# Side-chain swaps in a minibinder against a clostridial aldolase-family protein

The target was a class II aldolase/adducin family protein from Clostridia.

Target sequence: MLEELKKEVLRVSRLAEETGLCHHGGGNFSQIDRESGLVVITPHAESRYNFNAEDMLVVDLDGNIIENRKNFTPSSETPMHLLIYKEREDATAICHTHAHNAAAFACLGVPVKPVIFESMMYGGYCKVVPFEEPGSIELGQSAVEGLKGTYATILGKHGLISIGESIYDAYLKTVYVEDVCDVNIRAASVVGYENLDCLSDEQIVYFRDVLGLKA

Starting binder sequence: MKRLPGESDEELLRRILRFLLEAREAARAGRSAKRPFAEYYRGFSDEELLATARRILAQVKERERWQ

In silico complex, binder last:
Amino acid sequence: MLEELKKEVLRVSRLAEETGLCHHGGGNFSQIDRESGLVVITPHAESRYNFNAEDMLVVDLDGNIIENRKNFTPSSETPMHLLIYKEREDATAICHTHAHNAAAFACLGVPVKPVIFESMMYGGYCKVVPFEEPGSIELGQSAVEGLKGTYATILGKHGLISIGESIYDAYLKTVYVEDVCDVNIRAASVVGYENLDCLSDEQIVYFRDVLGLKA
Amino acid sequence: MKRLPGESDEELLRRILRFLLEAREAARAGRSAKRPFAEYYRGFSDEELLATARRILAQVKERERWQ
């Protein structure tokens, strides 16, 4: 079931690996069909190149496995994805990756500053929430908190979460966060992180309006 | 907009609203002042400006929680 969503999730998960946002099957990717309330999600990590579309799992919002044709292990972070979908009805897809520049911010625990306009593609600031144990309910709650008012957040000591209206849109938000993280790091090497000049709060609200961002 | 030392949320909200009112007035007066976004606010009602000011305050407070 949901064969087109399975193909999209697989394609984008491979694209994320090919473009260096994931390594060795790291990360997990999901898309929801809001009409049915069913979620297509990547199984527990193995190489993306070993999976076919039929290997994707289908789960409901309560975590029941609806379809698992190859009897693969569900991603251990499935509960986090499901909680995000319950709390953010505007989210149709979730990308969770361990991209390296975002991981640098995950270890620093400071927000990614909106030093360039590209940051508005995910809402402006990207905050880092405290570390929580992977697979825990607390991790999902922390992810939801970090996503308030935005489309991406960084999980402390862990990785990046992005949400979108399609799995490709969520992937692009991941790319945007990673790009802005890189620019933060490069500019901070010249002036120090505390001295980074960035979009004002007024500009952020203005550009969110112009871009139609409702979060 | 940065909170001034000792400034309450209410005081900051009033300062933000004054910023928006001045932008709207500049746009309605046909002035080419170098005010960011003035033309965008030209047609806003008082209620819409207050709602915008509250959203800007919320953005400020969210940023402060991270720092």

All structures and binding outcomes here were computed from models rather than measured.

## F19->L/E62->L

Binder F19, in helix 1, rested against target E202, while E62, in helix 3, lay along target K127 and formed a salt bridge with it. The mutant was a far poorer predicted binder than the start. It could not be placed reliably on the target. Leucine cannot pair with lysine's charge, though losing the aromatic ring may also have mattered.

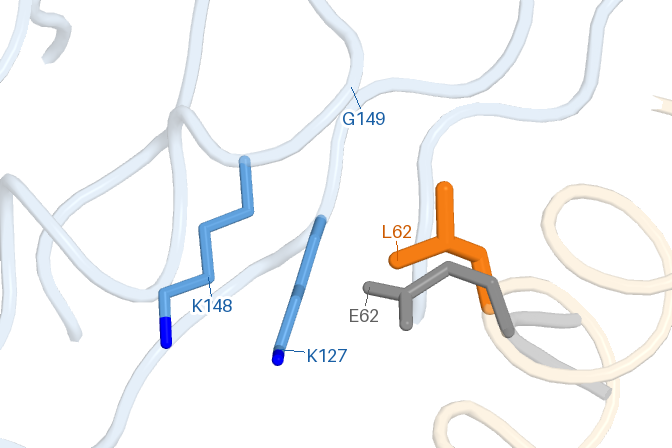
E62->L near target K127, K148 and G149, with the old side chain gray, the new one orange and target residues blue. These views use one predicted model apiece and draw its polar contacts as dashes; the text follows the consensus of the predictions, so the two can differ.

## Q59->L/R63->W

In binder helix 3, Q59 touched target D201 and I204, and R63 leaned on target Y125 while pairing with D201. These swaps gave a far poorer predicted binder, with no dependable placement. Two hydrophobic side chains probably left the aspartate short of polar partners.

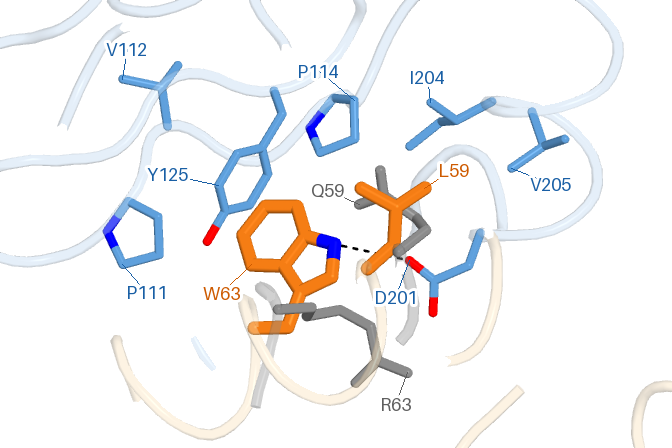
Q59->L/R63->W near target Y125, D201 and I204.

## R31->D/Y40->R/R63->A

The binder's loop residue R31 had no lasting contact, Y40 in helix 2 lay against target Y206, and R63 paired with target D201. The result was a far poorer predicted binder. Its position was uncertain, plausibly because an aromatic contact and a salt bridge were removed together.

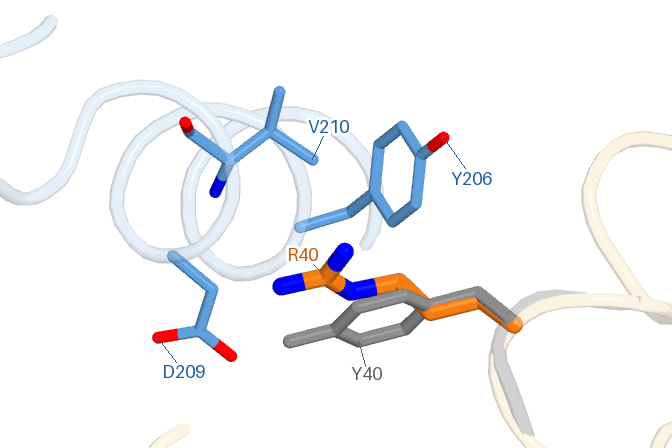
Y40->R overlaid on the earlier pose, beside target Y206, D209 and V210.

## Y40->R/I56->V

Binder Y40 met target Y206, and I56 in helix 3 nestled against target E202 and V205. This mutant was a far poorer predicted binder, and the model settled on no clear arrangement. Arginine may have replaced the ring badly, or the shorter valine may have left a gap.

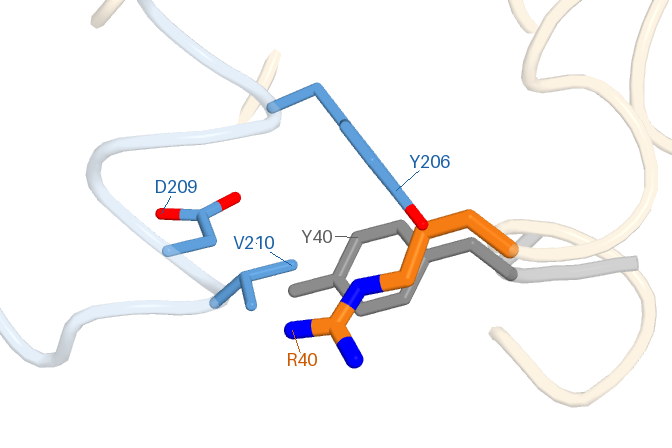
Y40->R near target Y206, D209 and V210.

## F37->M/V60->T

Binder F37, in helix 2, touched target Q203 and Y206, while V60, in helix 3, sat against target D201. The mutant was a better predicted binder and became the best design so far.

M37 kept both contacts, and T60 formed a hydrogen bond with D201. Binder Y40 also reached target V210, and I56 reached D201. Threonine is about valine's size but offers a hydroxyl to the carboxylate, a plausible benefit, although the two swaps were never separated.

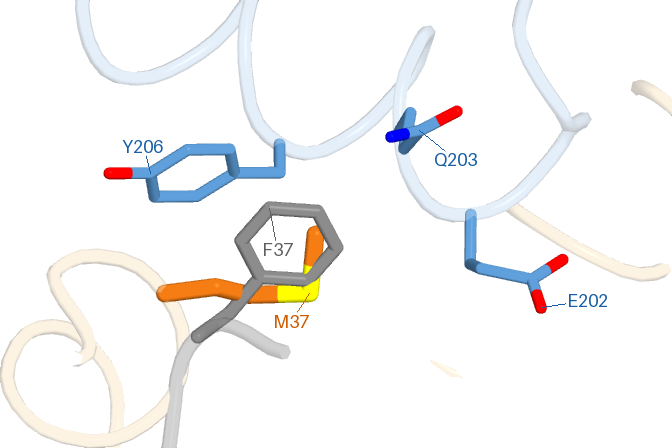
F37->M beside target E202, Q203 and Y206.

## I56->M/Q59->H/W66->R

Along binder helix 3, I56 contacted target D201, E202 and V205; Q59 met D201 and I204; and W66 covered P111, Y125 and K127. Swapping all three produced a far poorer predicted binder than the best design so far. No trustworthy pose emerged. Arginine beside the target's lysine could have been unfavorable, as could reshaping the side chains around D201.

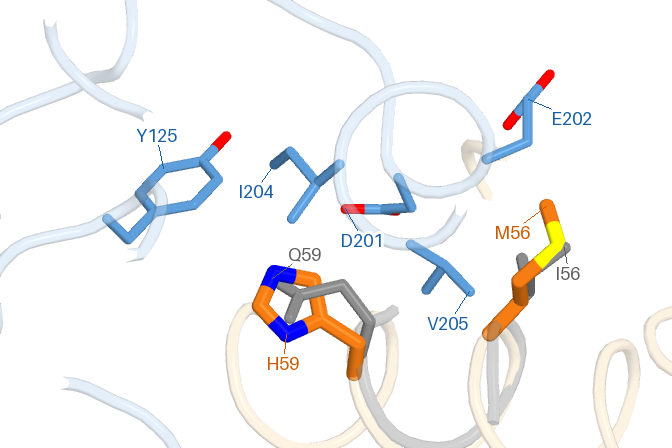
I56->M/Q59->H overlaid on the earlier pose, near target D201, I204 and V205.

## M1->N/R65->N

The backbone of binder M1 hydrogen-bonded to target E202, and R65, late in helix 3, paired with target E145. The mutant was a far poorer predicted binder. N1 only grazed E202, N65 had no stable partner, and binder M37 shifted from target Q203 to E202. Short, neutral asparagine was probably unable to replace arginine's reach and charge, and the terminal contact had faded too.

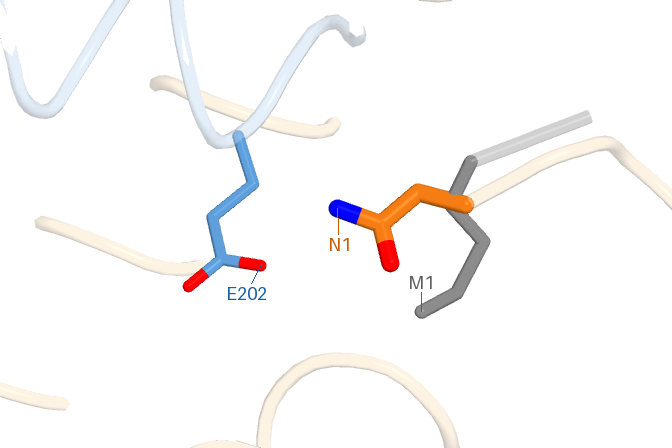
M1->N beside target E202.

## E10->A/Q67->M

Neither binder E10, in helix 1, nor the terminal Q67 had a persistent target contact. Together these swaps made a better predicted binder, and both were carried forward.

A10 remained out of contact, but M67 settled against target P111, K113 and Y193, and binder M1 added packing against target E202. Flexible, nonpolar methionine likely suited the two rings and lysine's hydrocarbon stem, though a contribution from A10 could not be excluded.

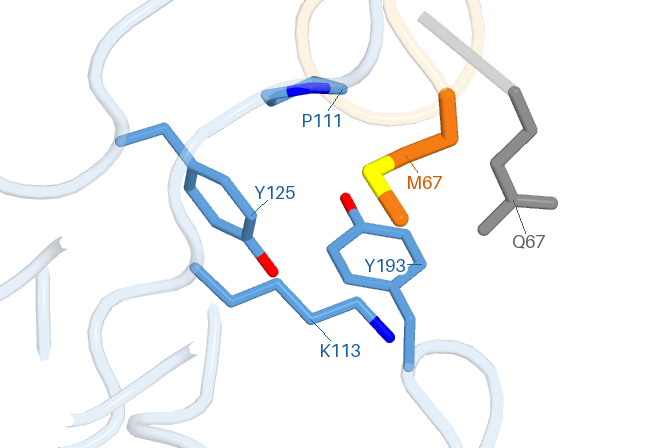
Q67->M among target P111, K113, Y125 and Y193.

## M37->L/Y40->K/R55->Y

Binder M37 touched target Q203 and Y206, and Y40 spanned Y206, D209 and V210. R55, in helix 3, lay on target V205 and paired with D209. The combination was a far poorer predicted binder, without a reliable pose. Giving up both the ring at 40 and the salt bridge at 55 may explain this.

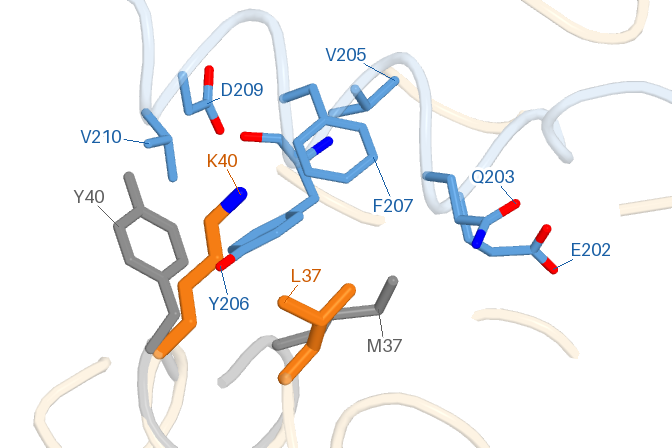
M37->L/Y40->K overlaid on the earlier pose, near target Q203, Y206, D209 and V210.

## L4->E/A23->L/E25->D

Binder L4, in the opening loop, and A23 and E25, in helix 1, made no consistent contact with the target. This mutant was a better predicted binder and took over as the best design so far. The new side chains also stayed off the interface, while binder M37 gained contact with target E202. The contacts did not clearly explain the improvement.

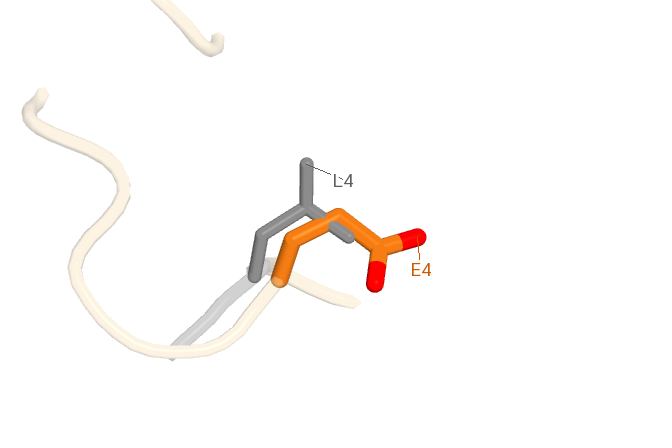
L4->E, with no target residue near enough to draw.

## F19->L/E62->A/M67->A

Binder F19 rested on target E202, E62 paired with K127, and M67 touched P111, K113 and Y193. Trimming all three gave a far poorer predicted binder that could not be positioned with confidence. The smaller side chains presumably surrendered packing and charge pairing at once.

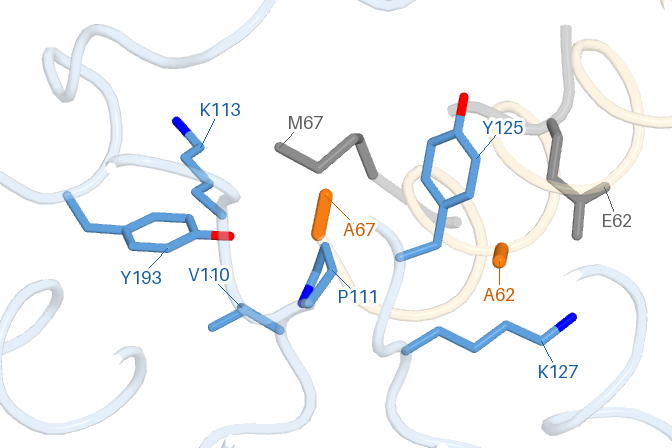
E62->A/M67->A near target P111, K113, K127 and Y193.

## M1->F/Y41->H/R63->M

Binder M1 touched target E202 and made backbone hydrogen bonds to it and D201. Y41, in helix 2, only brushed target Y206, while R63 met Y125 and paired with D201. The mutant was a far poorer predicted binder, with an unresolved placement. As with tryptophan and alanine, methionine at 63 removed a positive charge, a possible shared cause.

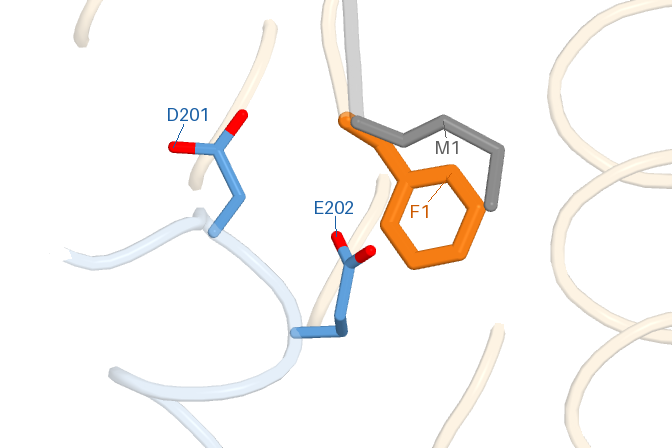
M1->F overlaid on the earlier pose, beside target D201 and E202.

## F19->M/R65->A

Binder F19 lay against target E202, and R65 formed a salt bridge with target E145. These swaps yielded a poorer predicted binder. M19 preserved the E202 contact, but A65 found no steady partner. Binder Q59 lost target I204 and V205, and W66 traded V129 for Y125. Removing the salt bridge may have let helix 3 shift.

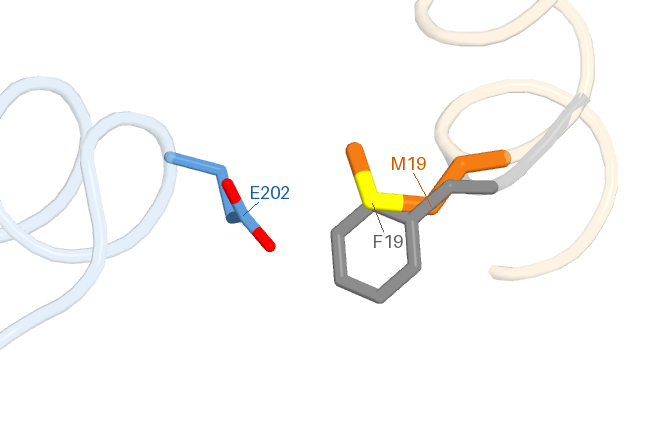
F19->M beside target E202.

## R55->I/M67->F

Binder R55 touched target V205 and paired with D209, while M67 sat against P111, K113 and Y193. A far poorer predicted binder resulted. I55 kept V205 but lost the salt bridge, and F67 exchanged Y193 for P114 and Y125. Binder Q59 left target I204, touching Y125 and hydrogen-bonding to R208 instead. The new contacts apparently could not offset the lost ones.

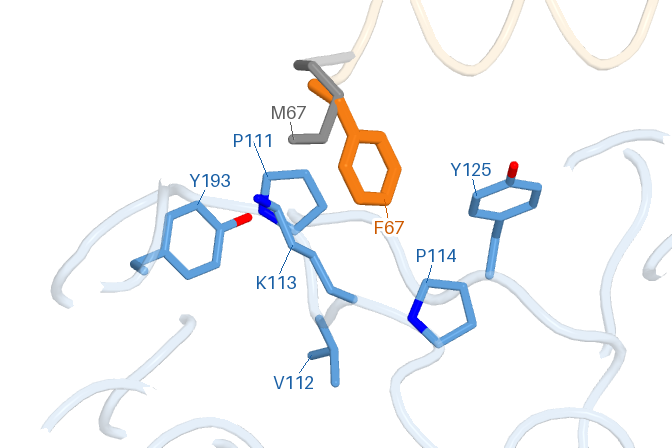
M67->F among target P111, K113, P114, Y125 and Y193.

## T52->Y/R55->Y/T60->K

In binder helix 3, T52 skimmed target V205, R55 lay on V205 and paired with D209, and T60 hydrogen-bonded to D201. The mutant was a far poorer predicted binder.

Y52 packed against V205 and hydrogen-bonded to D209, K60 formed salt bridges with D201 and E202, and Y55 retained only V205. However, binder I56 and Q59 lost D201, Q59 also lost I204, and binder E62 approached the like-charged target E145. The larger side chains at 52 and 60 may have displaced the helix despite their attractive new bonds.

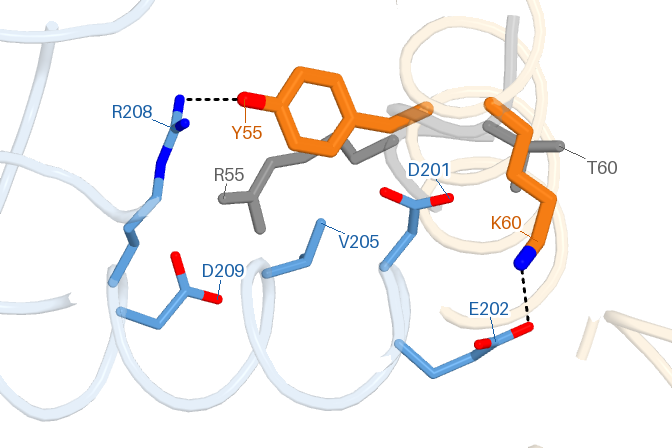
R55->Y/T60->K near target D201, E202, V205 and D209.

## Q59->E/T60->V/M67->Q

Binder Q59 touched target D201, I204 and V205, T60 hydrogen-bonded to D201, and M67 met P111, K113 and Y193. This mutant was a far poorer predicted binder. E59 paired with target R208 but brought negative charge beside D201. V60 lacked the hydrogen bond, and Q67 had no lasting contact. Repulsion probably compounded the cost of undoing two earlier swaps.

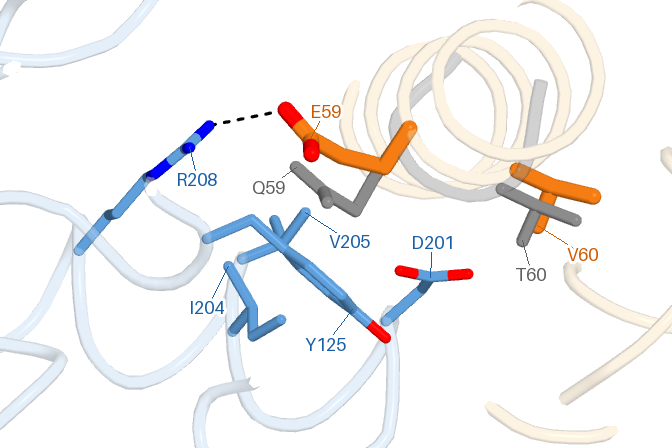
Q59->E/T60->V near target D201, I204, V205 and R208.

## What the predictions favor

The best design overall carried L4->E/E10->A/A23->L/E25->D/F37->M/V60->T/Q67->M. It was a far better predicted binder than the start, with a confidently modelled interface.

Final binder sequence: MKREPGESDAELLRRILRFLLELRDAARAGRSAKRPMAEYYRGFSDEELLATARRILAQTKERERWM

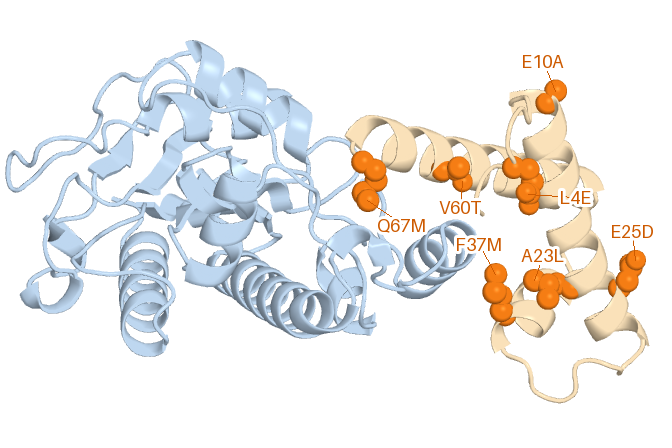
The final complex, with the target pale blue, the binder pale orange and side chains differing from the start as orange spheres.

Because swaps always came in groups, each position's preference is an inference. The predictions favored a polar setting for target D201: a small hydrogen-bond donor at binder 60, neutral Q59 and positive R63. They also favored keeping the salt bridges from binder R55, E62 and R65 to target D209, K127 and E145, respectively.

Along the target's E202 to V210 stretch, the preferred packing came from aromatic F19 and Y40, flexible M37 and branched I56 on the binder, with M1 adding backbone hydrogen bonds. At the binder's far end, the broad ring of W66 covered target K127, V129 and E145, and nonpolar M67 reached P111, K113 and Y193.

The predictions argued against trading salt bridges for hydrophobic contacts, replacing binder Y40 with a positive side chain, putting an acid beside target D201, or crowding helix 3 with larger residues merely to add bonds.